# Mutational analysis of a nanobody designed against a bacterial prolyl isomerase

The target is a bacterial peptidyl-prolyl cis-trans isomerase, an enzyme that interconverts the cis and trans forms of peptide bonds preceding proline. The site combines aromatic and aliphatic residues from strands and helices with arginine-bearing loops.

Target sequence: MAAAPTTEKLPSGVIVEHVTQGTGAQPAADDVVKVNYRGTLPNGTEFDSSAKHGGPATFPLNRVIPCWTQGVQKMKVGGKAKLTCPAATAYGERGVGPIPPNTDLTFEVELVGIVK

Starting nanobody (VHH): QVQLQESGGGLVQAGGSLRLSCAASGGTSIGYPMGWFRQAPGKEREFVAASGGPPYPTYYADSVRGRFTISRDNAKNTVYLEMNSLKPEDTAVYYCAAARYYSGDLDEEEEYDFWGQGTQVTVSS

Computed backbone of the complex, before any changes:
Amino acid sequence: MAAAPTTEKLPSGVIVEHVTQGTGAQPAADDVVKVNYRGTLPNGTEFDSSAKHGGPATFPLNRVIPCWTQGVQKMKVGGKAKLTCPAATAYGERGVGPIPPNTDLTFEVELVGIVK
Amino acid sequence: QVQLQESGGGLVQAGGSLRLSCAASGGTSIGYPMGWFRQAPGKEREFVAASGGPPYPTYYADSVRGRFTISRDNAKNTVYLEMNSLKPEDTAVYYCAAARYYSGDLDEEEEYDFWGQGTQVTVSS
Repeated sequence: MAAAPTTEKLPSGVIVEHVTQGTGAQPAADDVVKVNYRGTLPNGTEFDSSAKHGGPATFPLNRVIPCWTQGVQKMKVGGKAKLTCPAATAYGERGVGPIPPNTDLTFEVELVGIVK
Repeated sequence: QVQLQESGGGLVQAGGSLRLSCAASGGTSIGYPMGWFRQAPGKEREFVAASGGPPYPTYYADSVRGRFTISRDNAKNTVYLEMNSLKPEDTAVYYCAAARYYSGDLDEEEEYDFWGQGTQVTVSS
């Protein structure tokens, strides 16, 4: 058993389960990050992935859904984590596209880098 | 600054199809939320479709749902609007837009920070 826990539950209800611990830098909310990801609905159905969009996504970490803003800050470059996002930290009561209202989401995220 | 360039507009018969492209340049390969709006003569500009920030769920105005599809290619910094079953009512100048921030209100034009110059789509009967 590892000496430190590999799973963190944040005050918002976001759960970060570290699958592979990164050895690189840890991003702050105002960093631009590059990630690979796969998003799934509660029934396991994939609704989106970076592979479908031609490769990793690059974005300012403070300008995405709160689940990602909070969760990815717990990762280090080179790491992989499973983020469990309560609906309130994702798309809430509104839903979008294939995501129904009030739906918790799961993301597999690889933090590829912090972009300069 | 991010610069947006639309292409693919033109004249098409009712029932036909067109594919619009919007290429983003002038910045890094940042995955901005992106949307399409349109303005018909004498009308206010209205929302058509959006691809949100990562993850990239899609939004559609009711008038185009089932007929139009938005998609994106991060490697090319390009977003597409595939328009099928076109109607004369779809005649408009189509604008691509990008937002710096995810707001949850991507069907509101005020949420978008960068705009293209527009491309004309004309659907004849």

All structures and binding effects described here are computational predictions, and none is measured. Numbering is sequential along each chain and follows no antibody scheme. Residues belong to the binder unless assigned to the target.

## Trial 1. G31->L + T58->N + D107->E

In the starting design, G31 (CDR1) pairs backbones with target T58, the binder's own T58 (CDR2) grazes target G97, and D107 (CDR3) forms a salt bridge with target R94. The variant underperforms the start in silico and is dropped. It has no reliable pose, so contacts cannot explain the result.

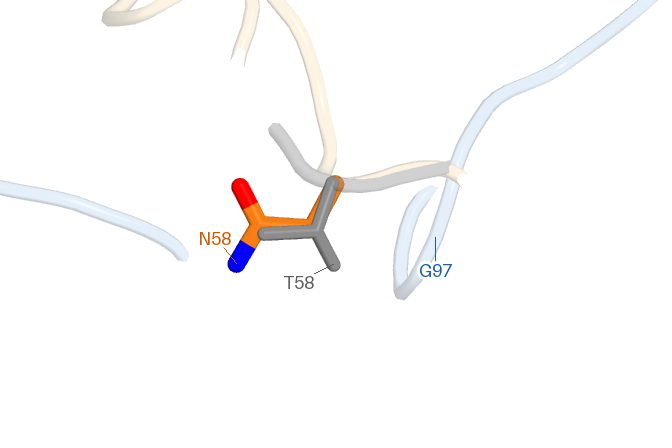
T58->N, superposed on the starting pose near target G97, with the old side chain gray, the new one orange and target residues blue. Each close-up shows one of several predicted models, with close polar atoms joined by dashes; the discussion ignores those that don't recur across predictions.

## Trial 2. Y56->E + G104->N + D105->Y

Y56 (CDR2) lies against target Y37, H53 and A57, and its backbone hydrogen-bonds to target D48. In CDR3, the G104 backbone and a D105 salt bridge engage target R94. The combination is predicted to be advantageous and becomes the incumbent.

E56 only brushes target D48. N104 keeps the backbone bond and adds packing and a hydrogen bond to the backbone of target Y91, while Y105 rests on target R94. P54 also gains target Y37. These additions plausibly outweigh the lost contacts, although no mutation is isolated.

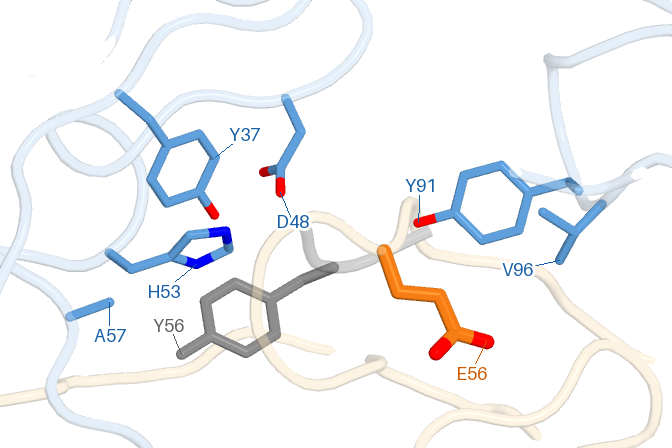
Y56->E among target Y37, D48, H53 and A57.

## Trial 3. G31->W + Y59->V + E109->P

G31 now only grazes target T58, Y59 (CDR2) leans on target V96, and E109 (CDR3) has no stable contact. By the model, the variant is more likely to bind, and all three mutations are carried forward.

W31 covers target Y37, H53 and A57 and pairs backbones with target T58. Burial of the indole may compensate for the lighter contact of V59 and for E56 approaching the like-charged target D48.

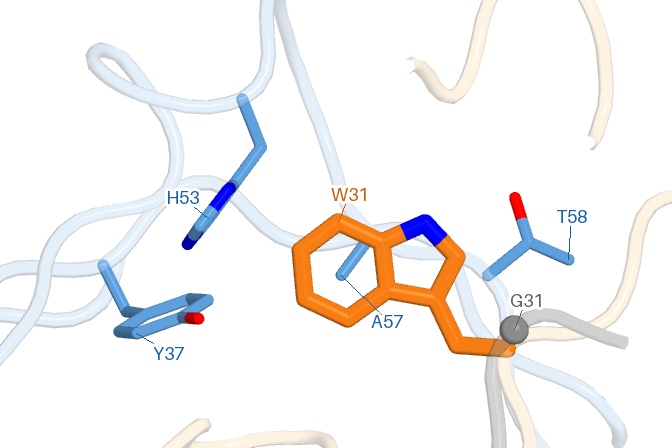
G31->W beside target Y37, H53, A57 and T58.

## Trial 4. Y32->F + Y102->F + N104->Y

Y32 (CDR1) has no persistent contact. Y102 (CDR3) pairs backbones with target R63 and lies along target V64, I65 and P66, while N104 hydrogen-bonds to target Y91 and R94. The set underperforms the incumbent in silico.

F102 loses target P66, and the side-chain hydrogen bond at position 104 moves from the backbone of target Y91 to that of target A90. Either change could impair the fit of CDR3.

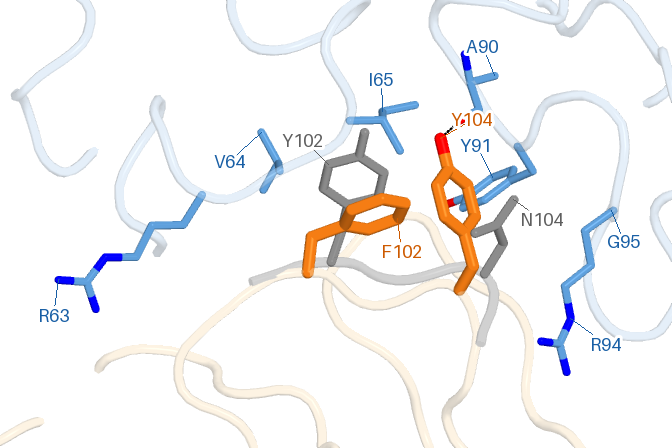
Y102->F + N104->Y with target R63, I65, A90, Y91 and R94.

## Trial 5. P54->I + V59->Y + N104->S

P54 (CDR2) nestles among target Y37, A57, F59, V64 and W68. V59 skims target V96 and G97, and N104 engages target Y91 and R94. The mutations are predicted to be strongly damaging and are discarded.

Y59 packs more fully, but I54 loses target V64 and S104 loses target Y91. W31 and P55 also shed contacts, suggesting that a branched residue in place of proline may unsettle the surrounding packing.

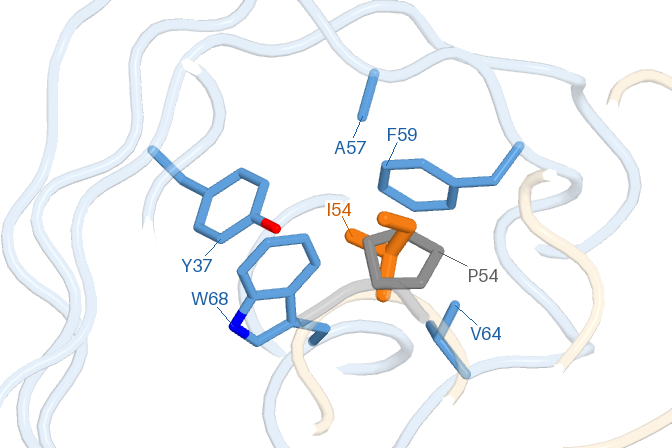
P54->I among target Y37, A57, F59, V64 and W68.

## Trial 6. I30->K + P54->W + E56->D

I30 (CDR1) contacts target P60, P54 occupies the aromatic pocket, and E56 hydrogen-bonds to target H53 and, through its backbone, target D48. The model finds this variant far less likely to bind than the incumbent and cannot place it reliably. Tryptophan may be too large for position 54, but this is conjecture.

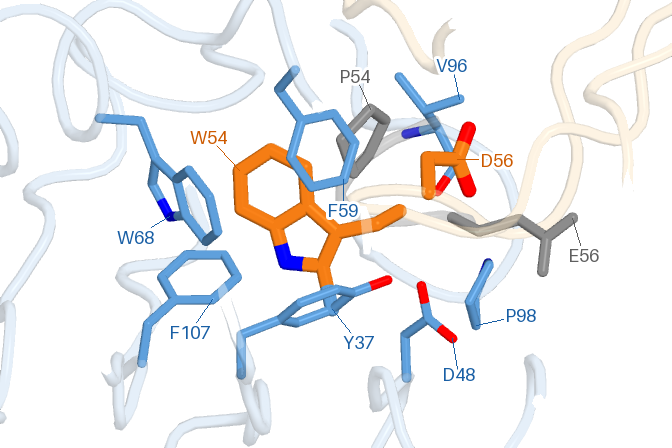
P54->W + E56->D near target Y37, D48, F59 and W68.

## Trial 7. I30->N + P55->S + S103->G

I30 rests on target P60, P55 (CDR2) sits among target Y37, F47, I65, W68 and F107, and S103 (CDR3) grazes target V96. In silico, the variant underperforms by a wide margin, and the incumbent stays.

No dependable pose emerges. A small polar serine would plausibly sacrifice both the nonpolar surface and the backbone restraint of P55.

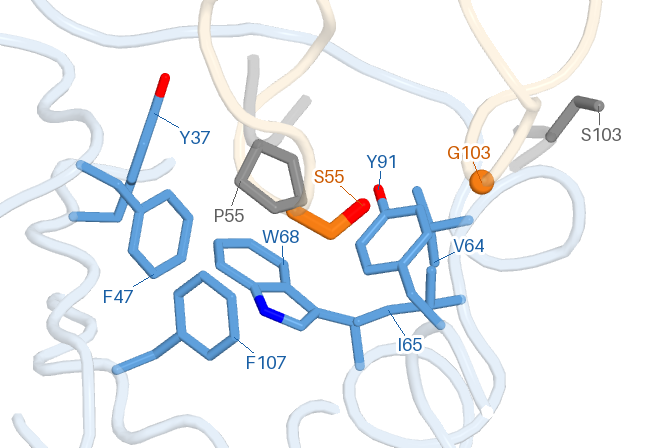
P55->S + S103->G with target Y37, F47, I65, W68 and F107.

## Trial 8. S29->N + Y102->W + S103->D

S29 (CDR1) and S103 lightly touch target T58 and V96, respectively, while Y102 runs along target R63 to P66. Together the mutations are predicted to be highly damaging, and none is kept.

W102 retains the backbone pairing but shifts its packing from target I65 and P66 to target P60 and R63. I30 loses target P60, and P55 loses target F47. The larger ring may displace neighbouring contacts, while N29 and D103 remain peripheral.

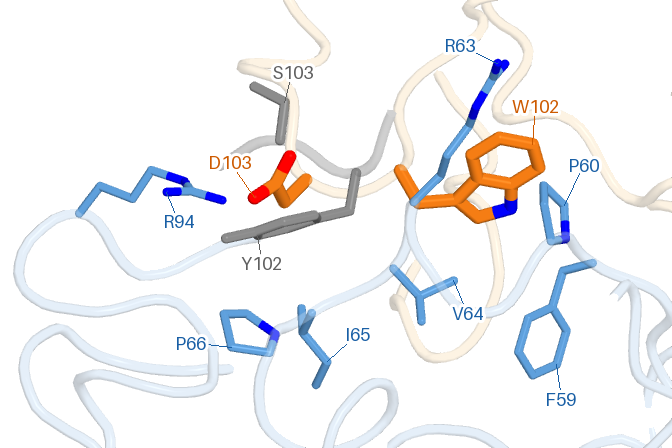
Y102->W + S103->D beside target P60, R63, V64, I65 and P66.

## Trial 9. W31->Y + P54->I + R100->D

W31 covers target Y37, H53 and A57, P54 sits in the pocket, and R100 (CDR3) lies near the like-charged target R63. The variant is much less likely to bind, by the model, and is rejected.

D100 forms a salt bridge with target R63, but Y31 makes only glancing contact and I54 again loses target V64. The improved charge pairing apparently cannot offset the lost packing.

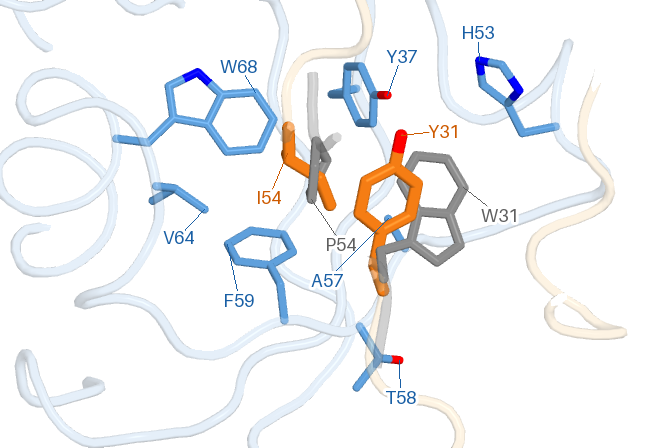
P54->I + W31->Y among target Y37, H53, A57, V64 and W68.

## Trial 10. V59->Y + Y101->E + Y105->I

V59 skims target V96 and G97, while Y101 and Y105 in CDR3 lie against target R63 and R94, respectively. This set greatly underperforms the incumbent in silico.

Y59 leans on target V96, and E101 and I105 still meet their arginines. However, P55 loses target F47, Y102 loses target P66, and N104 loses its hydrogen bond to target Y91. Flat rings against the arginines may help position the loops.

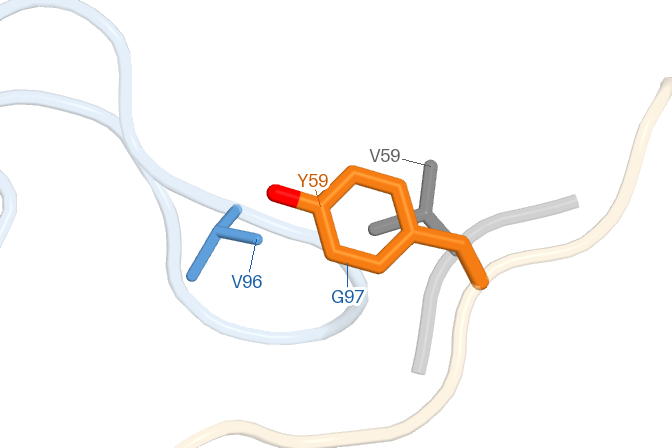
V59->Y next to target V96 and G97.

## Trial 11. T28->H + I30->S + G53->L

Neither T28 (CDR1) nor G53 (CDR2) makes a stable contact, and I30 rests on target P60. The variant outperforms the incumbent in silico and replaces it.

L53 adds packing against target R63 and V64, whereas H28 stays free and S30 grazes target T58. W31 leaves target Y37, H53 and A57 for target V32 and P60, and Y32 reaches target R63. The gain may reflect the leucine, the rearranged CDR1 or both.

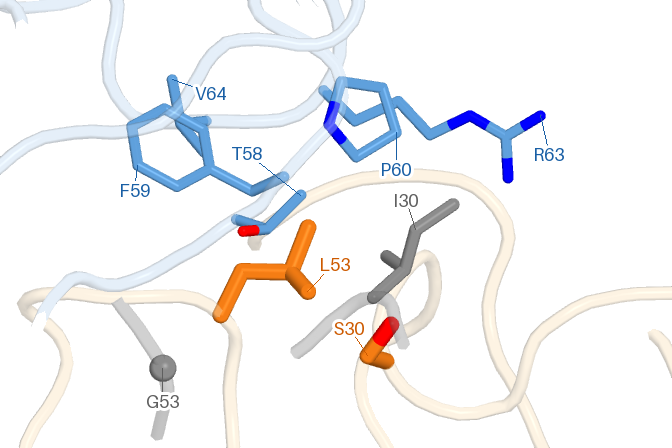
I30->S + G53->L near target T58, P60, R63 and V64.

## Trial 12. W31->Y + P55->D + Y102->L

W31 contacts target V32, P60 and R63, P55 sits among target Y37, I65, W68 and F107, and Y102 follows target R63 to P66. The combination is predicted to be severely damaging and is dropped.

Its pose is uncertain. Burying a charged aspartate in the nonpolar pocket is one likely penalty.

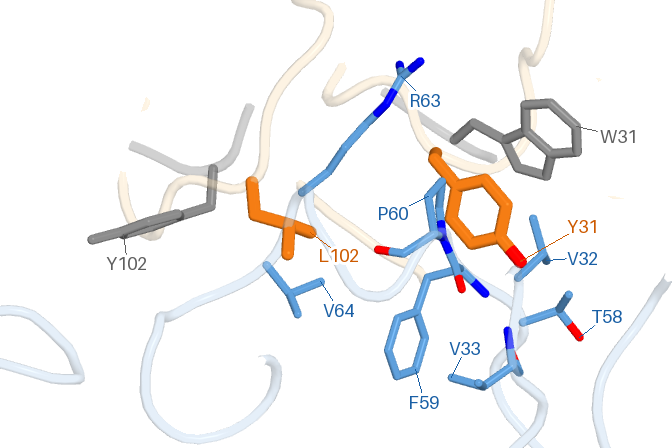
Y102->L + W31->Y, superposed on the incumbent's pose near target V32, P60, R63 and V64.

## Trial 13. W31->L + P57->I + Y101->D

W31 lies on target V32 and P60, P57 (CDR2) on target V96, P98 and I99, and Y101 on target R63. By the model, binding becomes far less likely, so the incumbent is retained.

L31 disengages, and E56 loses target Y91 and V96. I57 reaches target F47 and Y91, and D101 forms a salt bridge with target R63. These gains seem insufficient to repay the missing indole and the altered seating of CDR2.

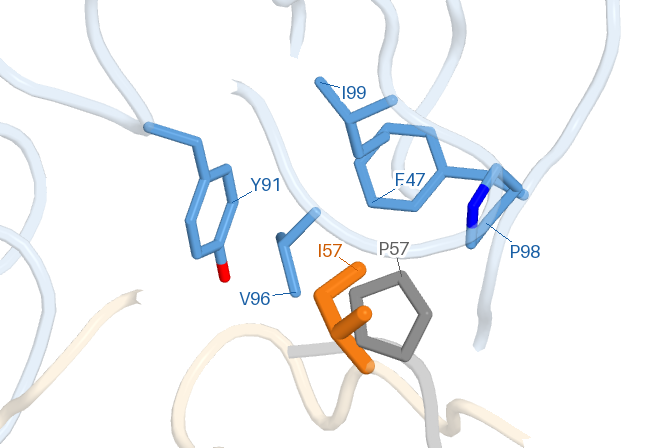
P57->I among target F47, Y91, V96, P98 and I99.

## Trial 14. L53->F + P54->N + Y102->F

L53 contacts target R63 and V64, P54 meets target Y37, A57, F59 and W68, and Y102 follows target R63 to P66. The variant underperforms heavily in silico and is set aside.

Without a trustworthy pose the cause is unresolved, although a polar asparagine probably suits the aromatic surroundings of position 54 poorly.

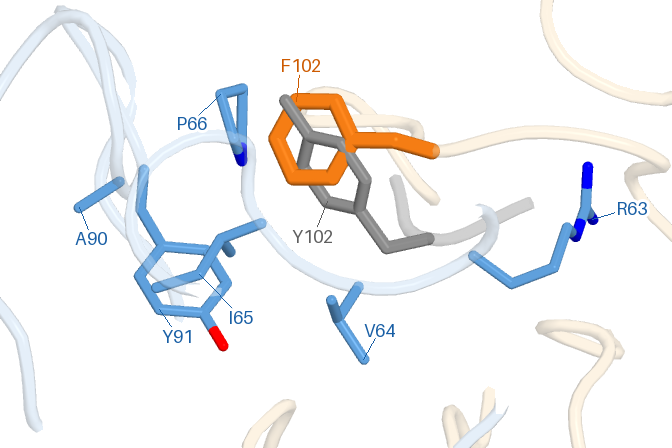
Y102->F beside target R63, V64, I65 and P66.

## Trial 15. P55->Y + E56->L + Y105->W

P55 occupies the pocket, E56 contacts target Y91 and V96 with a backbone hydrogen bond to the former, and Y105 rests on target R94. The mutations are predicted to be very damaging, leaving the incumbent unchanged.

The complex cannot be modelled with confidence. Tyrosine may overfill the space that accommodates P55.

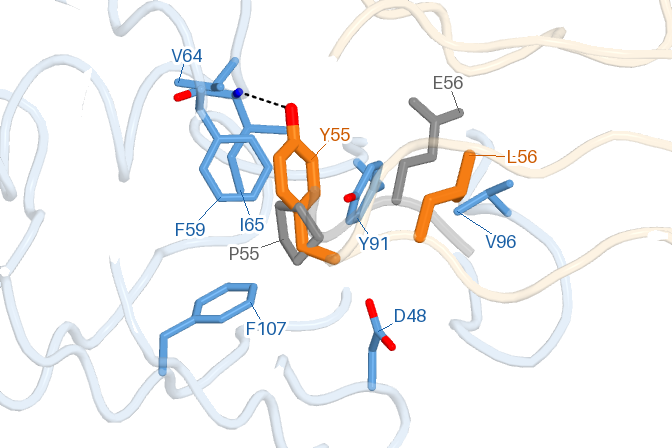
P55->Y + E56->L with target I65, Y91, V96 and F107.

## Final design and interface preferences

The best design is that of trial 11, which also carries the mutations of trials 2 and 3. It far outperforms the start in silico, and its interface is confidently predicted.

Final sequence: QVQLQESGGGLVQAGGSLRLSCAASGGHSSWYPMGWFRQAPGKEREFVAASGLPPEPTVYADSVRGRFTISRDNAKNTVYLEMNSLKPEDTAVYYCAAARYYSNYLDEPEEYDFWGQGTQVTVSS

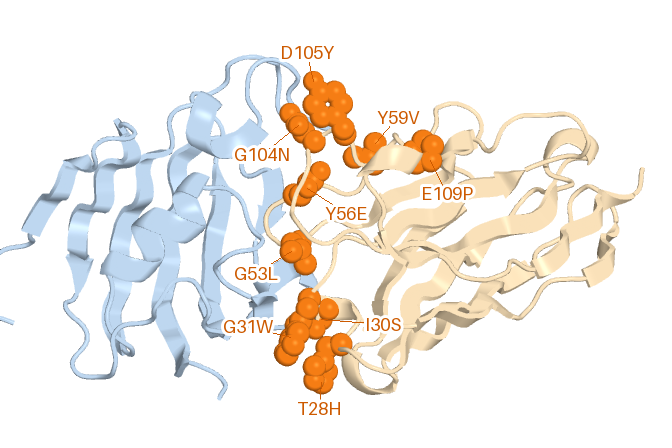
The final complex, with the target pale blue, the binder pale orange and side chains that differ from the start as orange spheres.

The predictions favor a compact, largely nonpolar CDR2. P54 and P55 fill the pocket formed by target Y37, F59, I65, W68 and F107. They are flanked by L53 on target R63 and V64, and by P57 on target V96, P98 and I99, while E56 bonds to target Y91 through its backbone.

Around this core, the favored side chains are mostly aromatic: W31 on target V32 and P60, Y32 and Y101 on target R63, Y102 along target R63 to P66, and Y105 on target R94. Polar anchoring comes from the N104 amide, bonded to the backbone of target Y91, and the D107 carboxylate, paired with target R94.

The predictions disfavor bulky, branched or polar replacements for P54 and P55, smaller residues in place of W31, and substitution of Y102. New salt bridges to target R63 do not rescue variants that lose packing elsewhere. Because every trial changes three positions together, these preferences are inferred from combinations and do not establish the effect of any single mutation.